User: The target is a DUF7455 domain-containing protein from Arcanobacterium: MNEKHEEFLESSNQDTYKLTTLDRCDACGAQAYVRAQMPFGVLLFCAHHAKKYQEKISQLATSVLDETYRIQA
The starting binder is a nanobody: QVQLVESGGGLVQAGGSLRLSCAASGFTVSRNTMRWYRQAPGKEREWVAAIEDDRGITYYADSVKGRFTISRDNAKNTVYLQMNSLKPEDTAVYYCNVLRLKGDEDPGVYWGQGTQVTVSA

Here is the predicted structure of the unmutated complex.
């Protein structure tokens, strides 16, 4: 039974981050903080590789979810 | 015209080694990020290792770090995955993959057909 998990999800899931530790960078396998909808499919990037590929992402992506603000200190 | 062909899979006892090859055609491996993924029966496909374009910086999943080595031979346009100290949990179909996001070529993500690796206890 996951009652506490259900209550957690019920109470505030809509206000939490969309990307989790299960979302991995397609280039390096680190935690992803960017999800880009590309013509050929969805790609996930860590902050480093999102910056490395930023020109092509901005050129090709139909939508971008950018949560890199989460890792600023 | 992009094509990736994996080979080198097989049956091996735990503690053994295998070397997978990924022969590429239709693009240059050193100009693209090359990746290995694996998928065990009933599980999601998971990222294993990558070698970046140009400088060839390598990255590994924590579960394989220190045991697996990704490399490439640019003259043969081929990527390798050297797998040492194999465990039964490494049993999976292994896929080679290219991430094409540079230059003026058609961008995309392209997969090979996969090669089966089975590690017996």
């Amino acid at each position: 039974m996951n009652e506490k998990h259900e209550e957690f999800l019920e109470s505030s899931n809509q206000d939490t981050y969309k990307l989790t530790t299960l979302d991995r960078c397609d280039a390096c396998g680190a935690q992803a903080y960017v999800r880009a909808q590309m013509p050929f499919g969805v790609l996930l990037f860590c902050a480093h590789h999102a910056k490395k590929y930023q020109e092509k992402i901005s050129q090709l992506a139909t939508s971008v979810l950018d949560e890199t603000y989460r890792i600023q200190a | 015209q992009v094509q990736l062909v994996e080979s080198g899979g097989g049956l091996v006892q735990a503690g053994g080694s295998l070397r997978l090859s990924c022969a590429a055609s239709g693009f240059t491996v050193s100009r693209n990020t090359m990746r290995w993924y694996r998928q065990a029966p009933g599980k999601e496909r998971e990222w294993v290792a990558a070698i970046e374009d140009d400088r060839g910086i390598t990255y590994y999943a924590d579960s394989v770090k220190g045991r697996f080595t990704i490399s490439r031979d640019n003259a043969k346009n081929t990527v390798y995955l050297q797998m040492n100290s194999l465990k039964p949990e490494d049993t999976a179909v292994y896929y080679c993959n290219v991430l094409r996001l540079k230059g003026d070529e058609d961008p995309g993500v392209y997969w090979g057909q996969g090669t089966q690796v089975t590690v017996s206890a």
How does it sit on the target?

Expert: Its CDR3 lays Leu99, Leu101, Pro107 and Val109 over a patch formed by the target's Phe40, Leu43, Phe45, Tyr53 and Leu60. CDR2 meets the target's helical His49 and Lys52, while the binder's Arg35, Tyr37 and Trp47 engage the target loop from Asp26 to Gly29. Numbering is sequential along each chain, without an antibody scheme. All structures and binding effects here are computed, not measured.

User: In CDR3, Leu101 rests on the target's Leu43, Phe45 and Tyr53, and Gly103's backbone hydrogen-bonds to target Lys56. Would you expect Leu101Tyr + Gly103Ile to loosen the binder's hold?

Expert: Yes, the predicted hold loosens greatly, and no reliable pose emerges. Tyrosine may crowd the patch, or isoleucine may distort the loop; the pair cannot separate these.

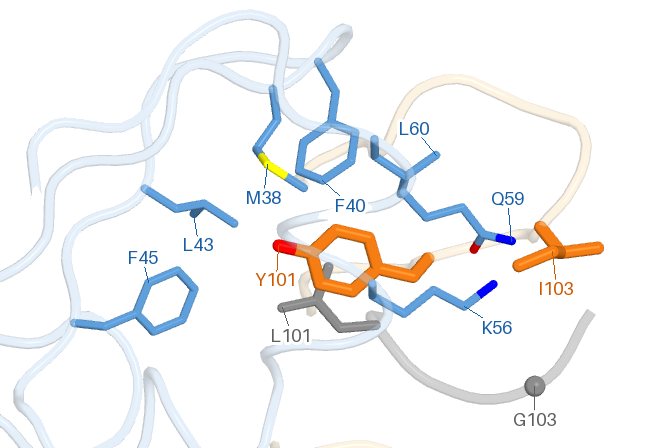
Leu101Tyr + Gly103Ile near target Leu43, Phe45 and Lys56, with old side chains gray, new ones orange and target residues blue. Here and below, any dashes link polar atoms that lie close in one sampled model; the description keeps to bonds found in a majority of the models.

User: Arg35 in CDR1 lies against target Asp26, forming a salt bridge and a hydrogen bond to its backbone. Is Arg35Ile predicted to bind more strongly or weakly than the running best, still the starting design?

Expert: More weakly, with an uncertain placement. Isoleucine cannot supply those polar bonds, and this design apparently does not compensate.

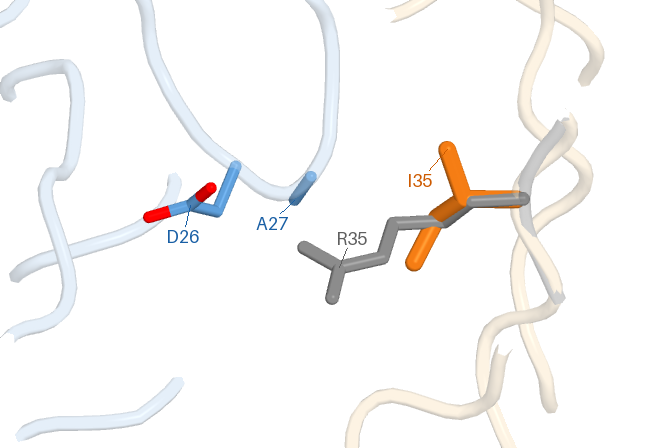
Arg35Ile beside target Asp26 and Ala27.

User: In CDR2, Ala50 grazes target Ala27, while Glu52 lies against target His49, hydrogen-bonds to it and pairs with target Lys52. Sort Ala50Tyr + Glu52Gln by prediction: stronger binder, weaker binder or no change.

Expert: Weaker binder, without a dependable pose. Glutamine gives up the salt bridge's charge and tyrosine adds bulk, so either could be responsible.

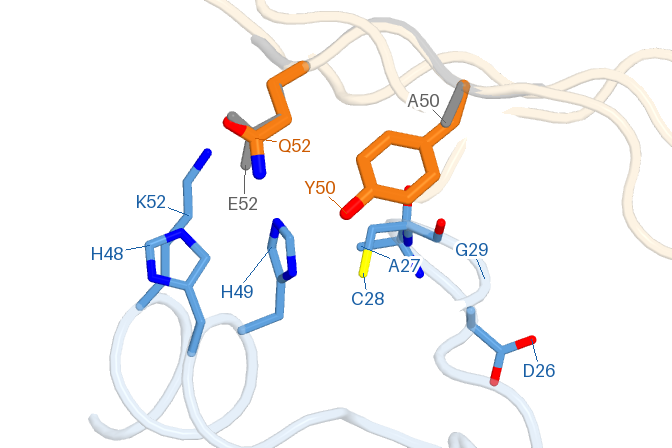
Ala50Tyr + Glu52Gln near target Ala27, His49 and Lys52.

User: Leu99 in CDR3 sits against target Leu43. Would you expect Leu99Arg to loosen the hold?

Expert: Yes, sharply in the prediction, which settles on no pose. Burying a charge against a hydrophobic surface is probably costly.

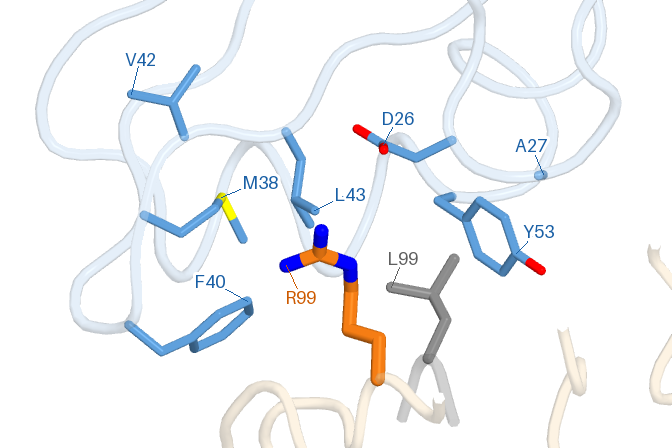
Leu99Arg near target Phe40, Leu43 and Tyr53.

User: Gly108 in CDR3 only brushes target Phe40. Is Gly108Val a stronger or weaker predicted binder than the running best?

Expert: Much weaker, and its position is unclear. So faint a contact explains little, but the loop may need a backbone shape that glycine adopts easily.

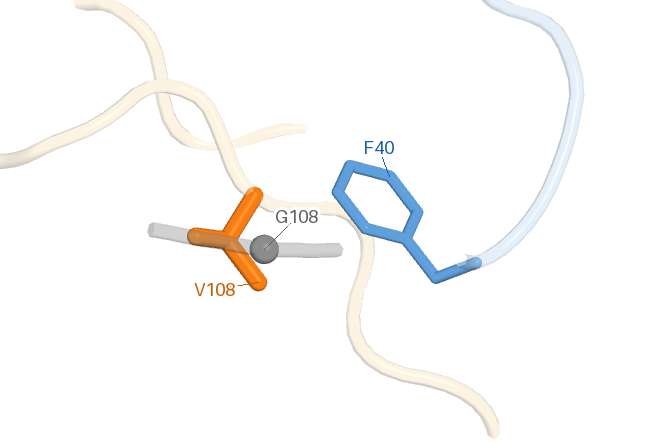
Gly108Val beside target Phe40.

User: Asp53 in CDR2 forms a salt bridge with target Lys52, and Gly108 skims target Phe40. Which predicted bin fits Asp53Tyr + Gly108Val: stronger, weaker or no change?

Expert: Weaker by far, with no trustworthy pose. Tyrosine cannot keep the salt bridge, but Gly108Val alone already causes a large predicted loss, so the cost of Asp53Tyr is unknown.

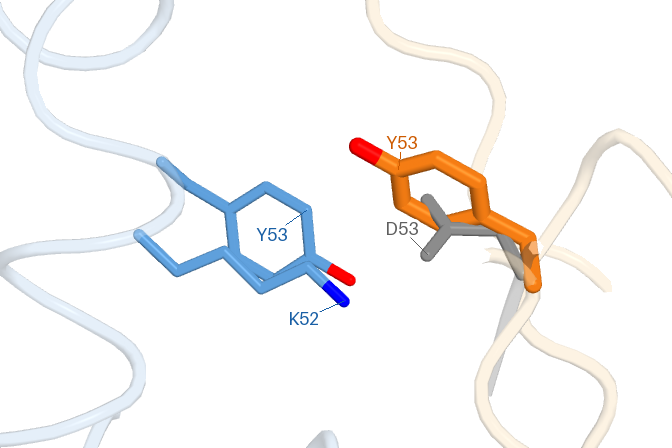
Asp53Tyr near target Lys52 and Tyr53.

User: Would you expect Gly108Lys, putting a flexible, charged side chain at that light Phe40 contact, to loosen the hold?

Expert: Yes, the modelled hold is far looser and the pose unresolved. Lysine lacks valine's branching near the backbone, so branching alone seems not to be the trouble.

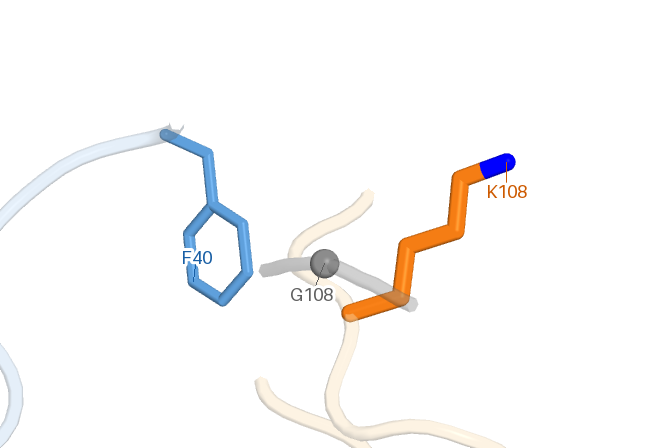
Gly108Lys beside target Phe40.

User: Asparagine can often mimic glycine's backbone angles. At the same spot by Phe40, is Gly108Asn predicted to be stronger or weaker?

Expert: Much weaker, again without a clear pose. The loop may lack room for a side chain here.

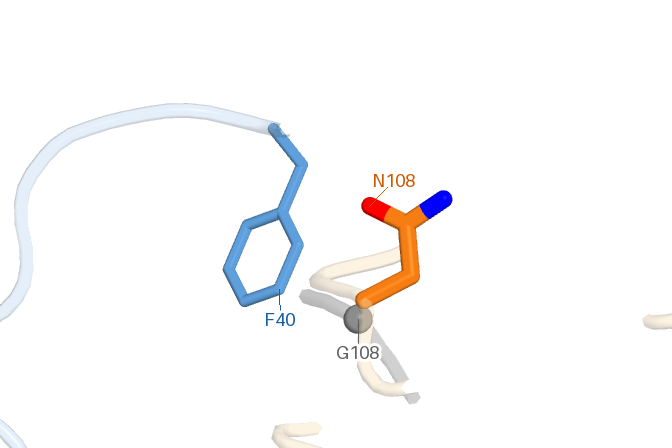
Gly108Asn beside target Phe40.

User: Sort Gly108Thr, which brings a small polar group to that glancing Phe40 contact: stronger, weaker or unchanged in the prediction?

Expert: Weaker, by a wide margin, with no reliable placement. Threonine resembles valine in shape, and its hydroxyl apparently offers no rescue.

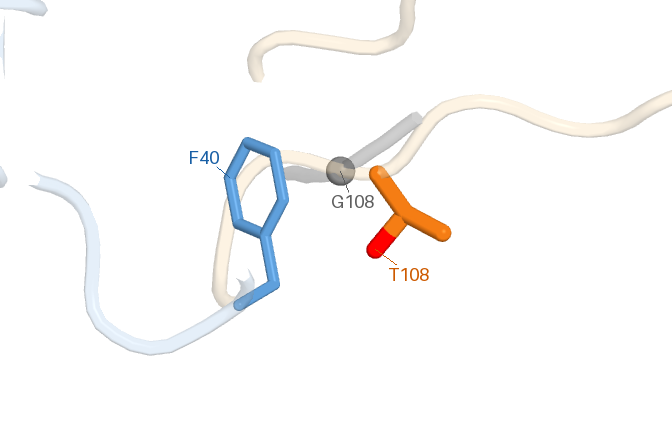
Gly108Thr beside target Phe40.

User: Arg55 in CDR2 has no lasting contact with the target. Would you expect Arg55Asp to loosen the hold?

Expert: No, it tightens the predicted hold, and this design becomes the running best. Asp55 makes no consistent contact either, so contacts do not explain the gain. A more negative CDR2 might suit the target's Lys52 and Lys56 from a distance.

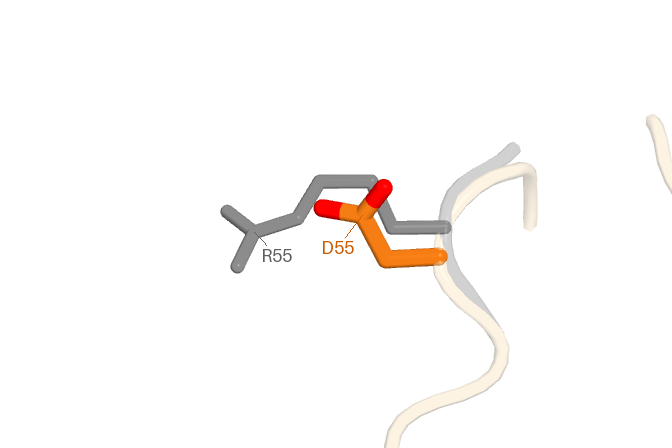
Arg55Asp, with no target residue close enough to draw.

User: With Asp55 carried forward, Leu101 still rests on target Leu43, Phe45 and Tyr53. Is Leu101Tyr alone a stronger or weaker predicted binder than the running best?

Expert: Far weaker, with no convincing pose. Tyrosine is damaging here even without Gly103Ile, probably because its larger ring and hydroxyl fit poorly where leucine nestles.

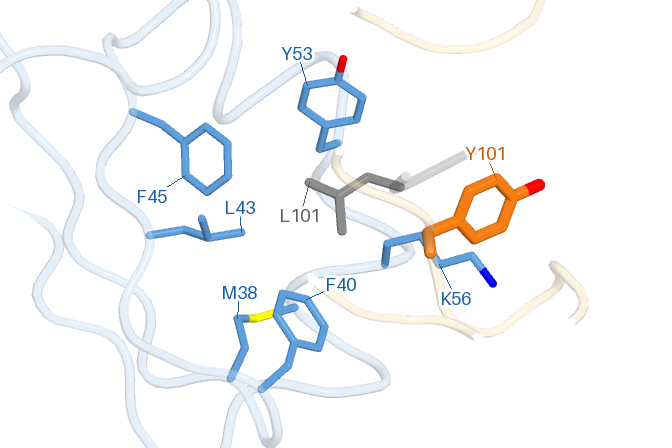
Leu101Tyr among target Leu43, Phe45 and Tyr53.

User: Gly108 still grazes target Phe40. Sort the aromatic Gly108Tyr by prediction: stronger, weaker or no change.

Expert: Much weaker, and the placement is uncertain. Any stacking with Phe40 seems unable to repay the loss of glycine.

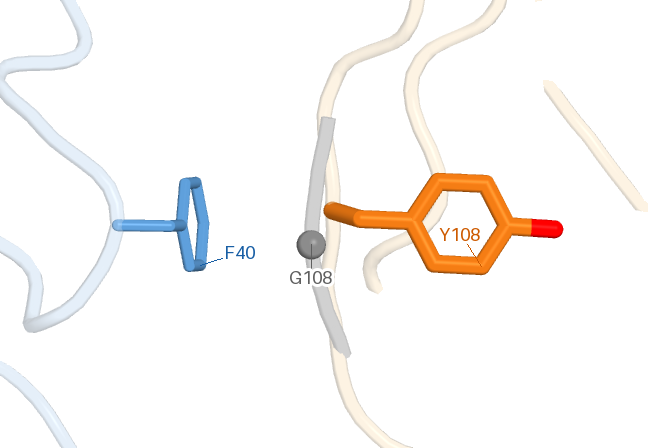
Gly108Tyr beside target Phe40.

User: Arg35 retains its salt bridge, backbone hydrogen bond and packing with target Asp26. Would you expect Arg35Ile to loosen the hold of the Asp55 design?

Expert: No, the computed hold tightens, making this the running best. Ile35 hardly reaches Asp26, but the binder's framework Trp47 now lies against that residue and hydrogen-bonds to its backbone, while Leu99 gains contact with target Tyr53. Those contacts may offset the lost arginine. The same mutation was predicted to weaken the starting design, so its effect seems to depend on Asp55, though the contacts do not show why.

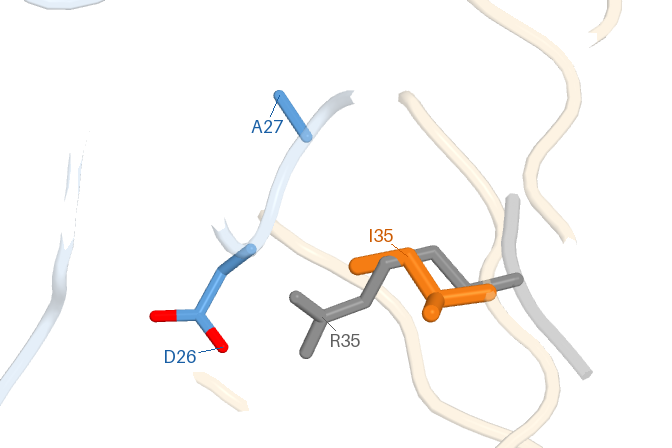
Arg35Ile near target Asp26 and Ala27.

User: The running best now carries Ile35 and Asp55, with Gly108 just touching target Phe40. Is Gly108Ser predicted to be stronger or weaker?

Expert: Much weaker. Ser108 makes no regular target contact. Gly103 loses its hydrogen bond to target Lys56, Pro107 leaves Leu60, and Val109 leaves Leu43. Ile35, Leu99 and Arg100 gain packing with target Asp26, Phe45 and Phe40 respectively. Even a small side chain appears to rearrange CDR3, which supports a structural role for glycine.

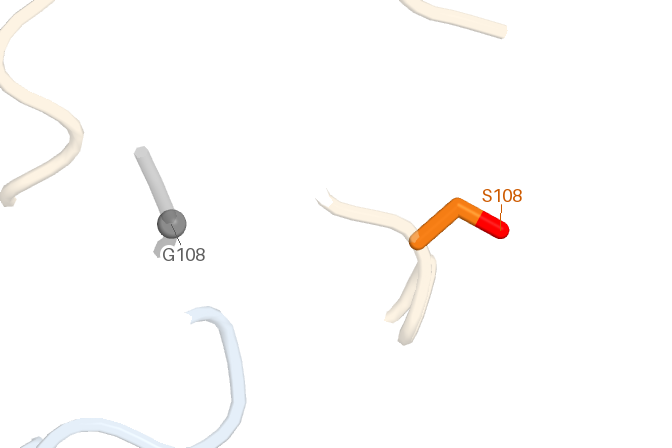
Gly108Ser, with no target residue near enough to show.

User: Tyr59 in CDR2 leans on target Cys28, and Gly108 brushes Phe40. Sort Tyr59Trp + Gly108Met by prediction: stronger, weaker or no change.

Expert: Far weaker, with no dependable pose. Losing Gly108 is the likely cause, given the other replacements there, so Tyr59Trp cannot be judged separately.

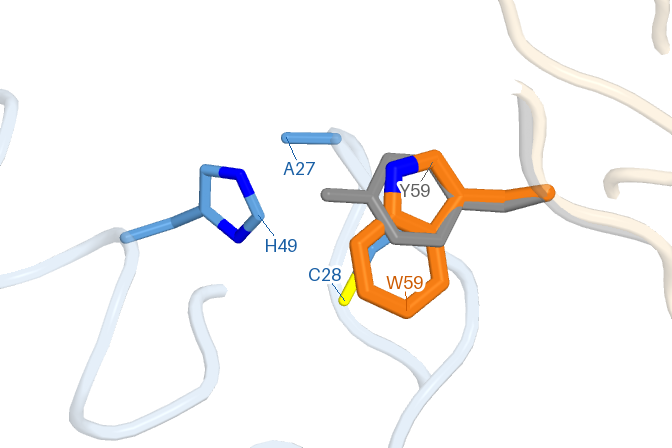
Tyr59Trp near target Ala27, Cys28 and His49.

User: In CDR3, Pro107 now rests on target Leu60, and Val109 on Phe40 and Leu43. Would you expect Pro107Val + Val109Thr to loosen the hold?

Expert: No, the predicted hold tightens, and this becomes the running best. Val107 lies against Phe40 instead of Leu60, while Thr109 keeps both of valine's contacts. The binder's Asp104 gains a salt bridge with target Lys56, and Leu101 loses a contact with that lysine. Removing proline may let the loop resettle, with threonine preserving valine's shape, but neither mutation can be credited alone.

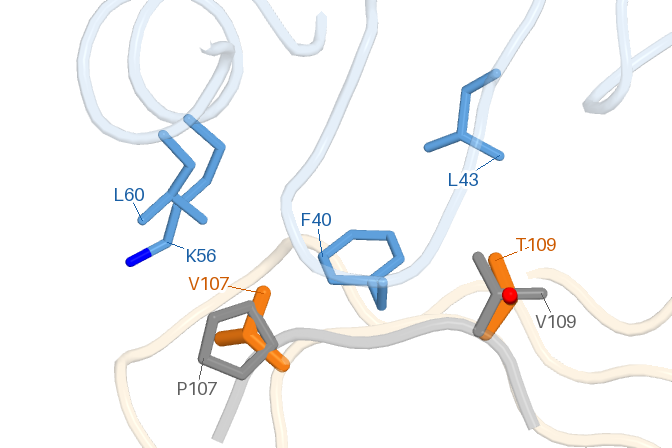
Pro107Val + Val109Thr near target Phe40, Leu43, Lys56 and Leu60.

User: Which design is best overall?

Expert: The one carrying Arg35Ile + Arg55Asp + Pro107Val + Val109Thr, predicted to bind far more strongly than the start, with a confidently modelled interface: QVQLVESGGGLVQAGGSLRLSCAASGFTVSRNTMIWYRQAPGKEREWVAAIEDDDGITYYADSVKGRFTISRDNAKNTVYLQMNSLKPEDTAVYYCNVLRLKGDEDVGTYWGQGTQVTVSA

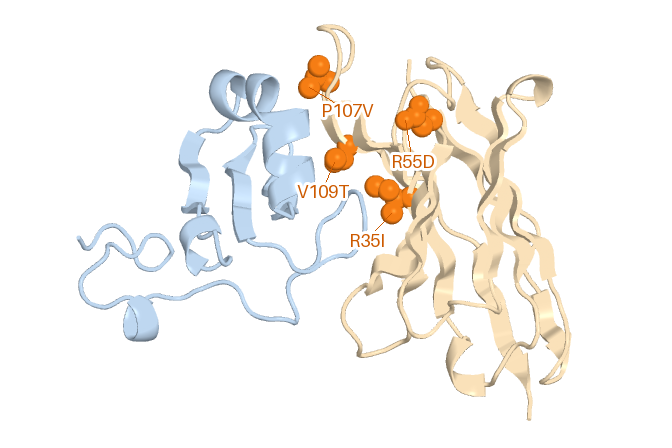
The whole final complex, with the target pale blue, the binder pale orange and side chains that differ from the start as orange spheres.

User: What does this target want from a binder?

Expert: The predictions favor compact, largely nonpolar CDR3 side chains over the target's Phe40, Leu43, Phe45 and Tyr53: leucines at 99 and 101, with Val107 and Thr109 as a pair. Between that pair, they favor glycine over every replacement tried, despite its minimal contact.

Around this patch, the best model places acidic binder residues against the target's helix, with Glu52 and Asp53 meeting Lys52, Glu52 also bonding to His49, and Asp104 meeting Lys56. The binder's Thr33 hydrogen-bonds to target Tyr53, and Gly103's backbone to Lys56. Its aromatic Tyr37, Trp47 and Tyr59 hold the target's Asp26 to Gly29 loop. Most of these roles rest on modelled contacts without a single mutation to test them.

The predictions also favor aspartate over arginine at binder position 55, and isoleucine at 35 only alongside it. They argue against arginine at 99, tyrosine at 101, the Ala50Tyr + Glu52Gln pair and giving up Gly108.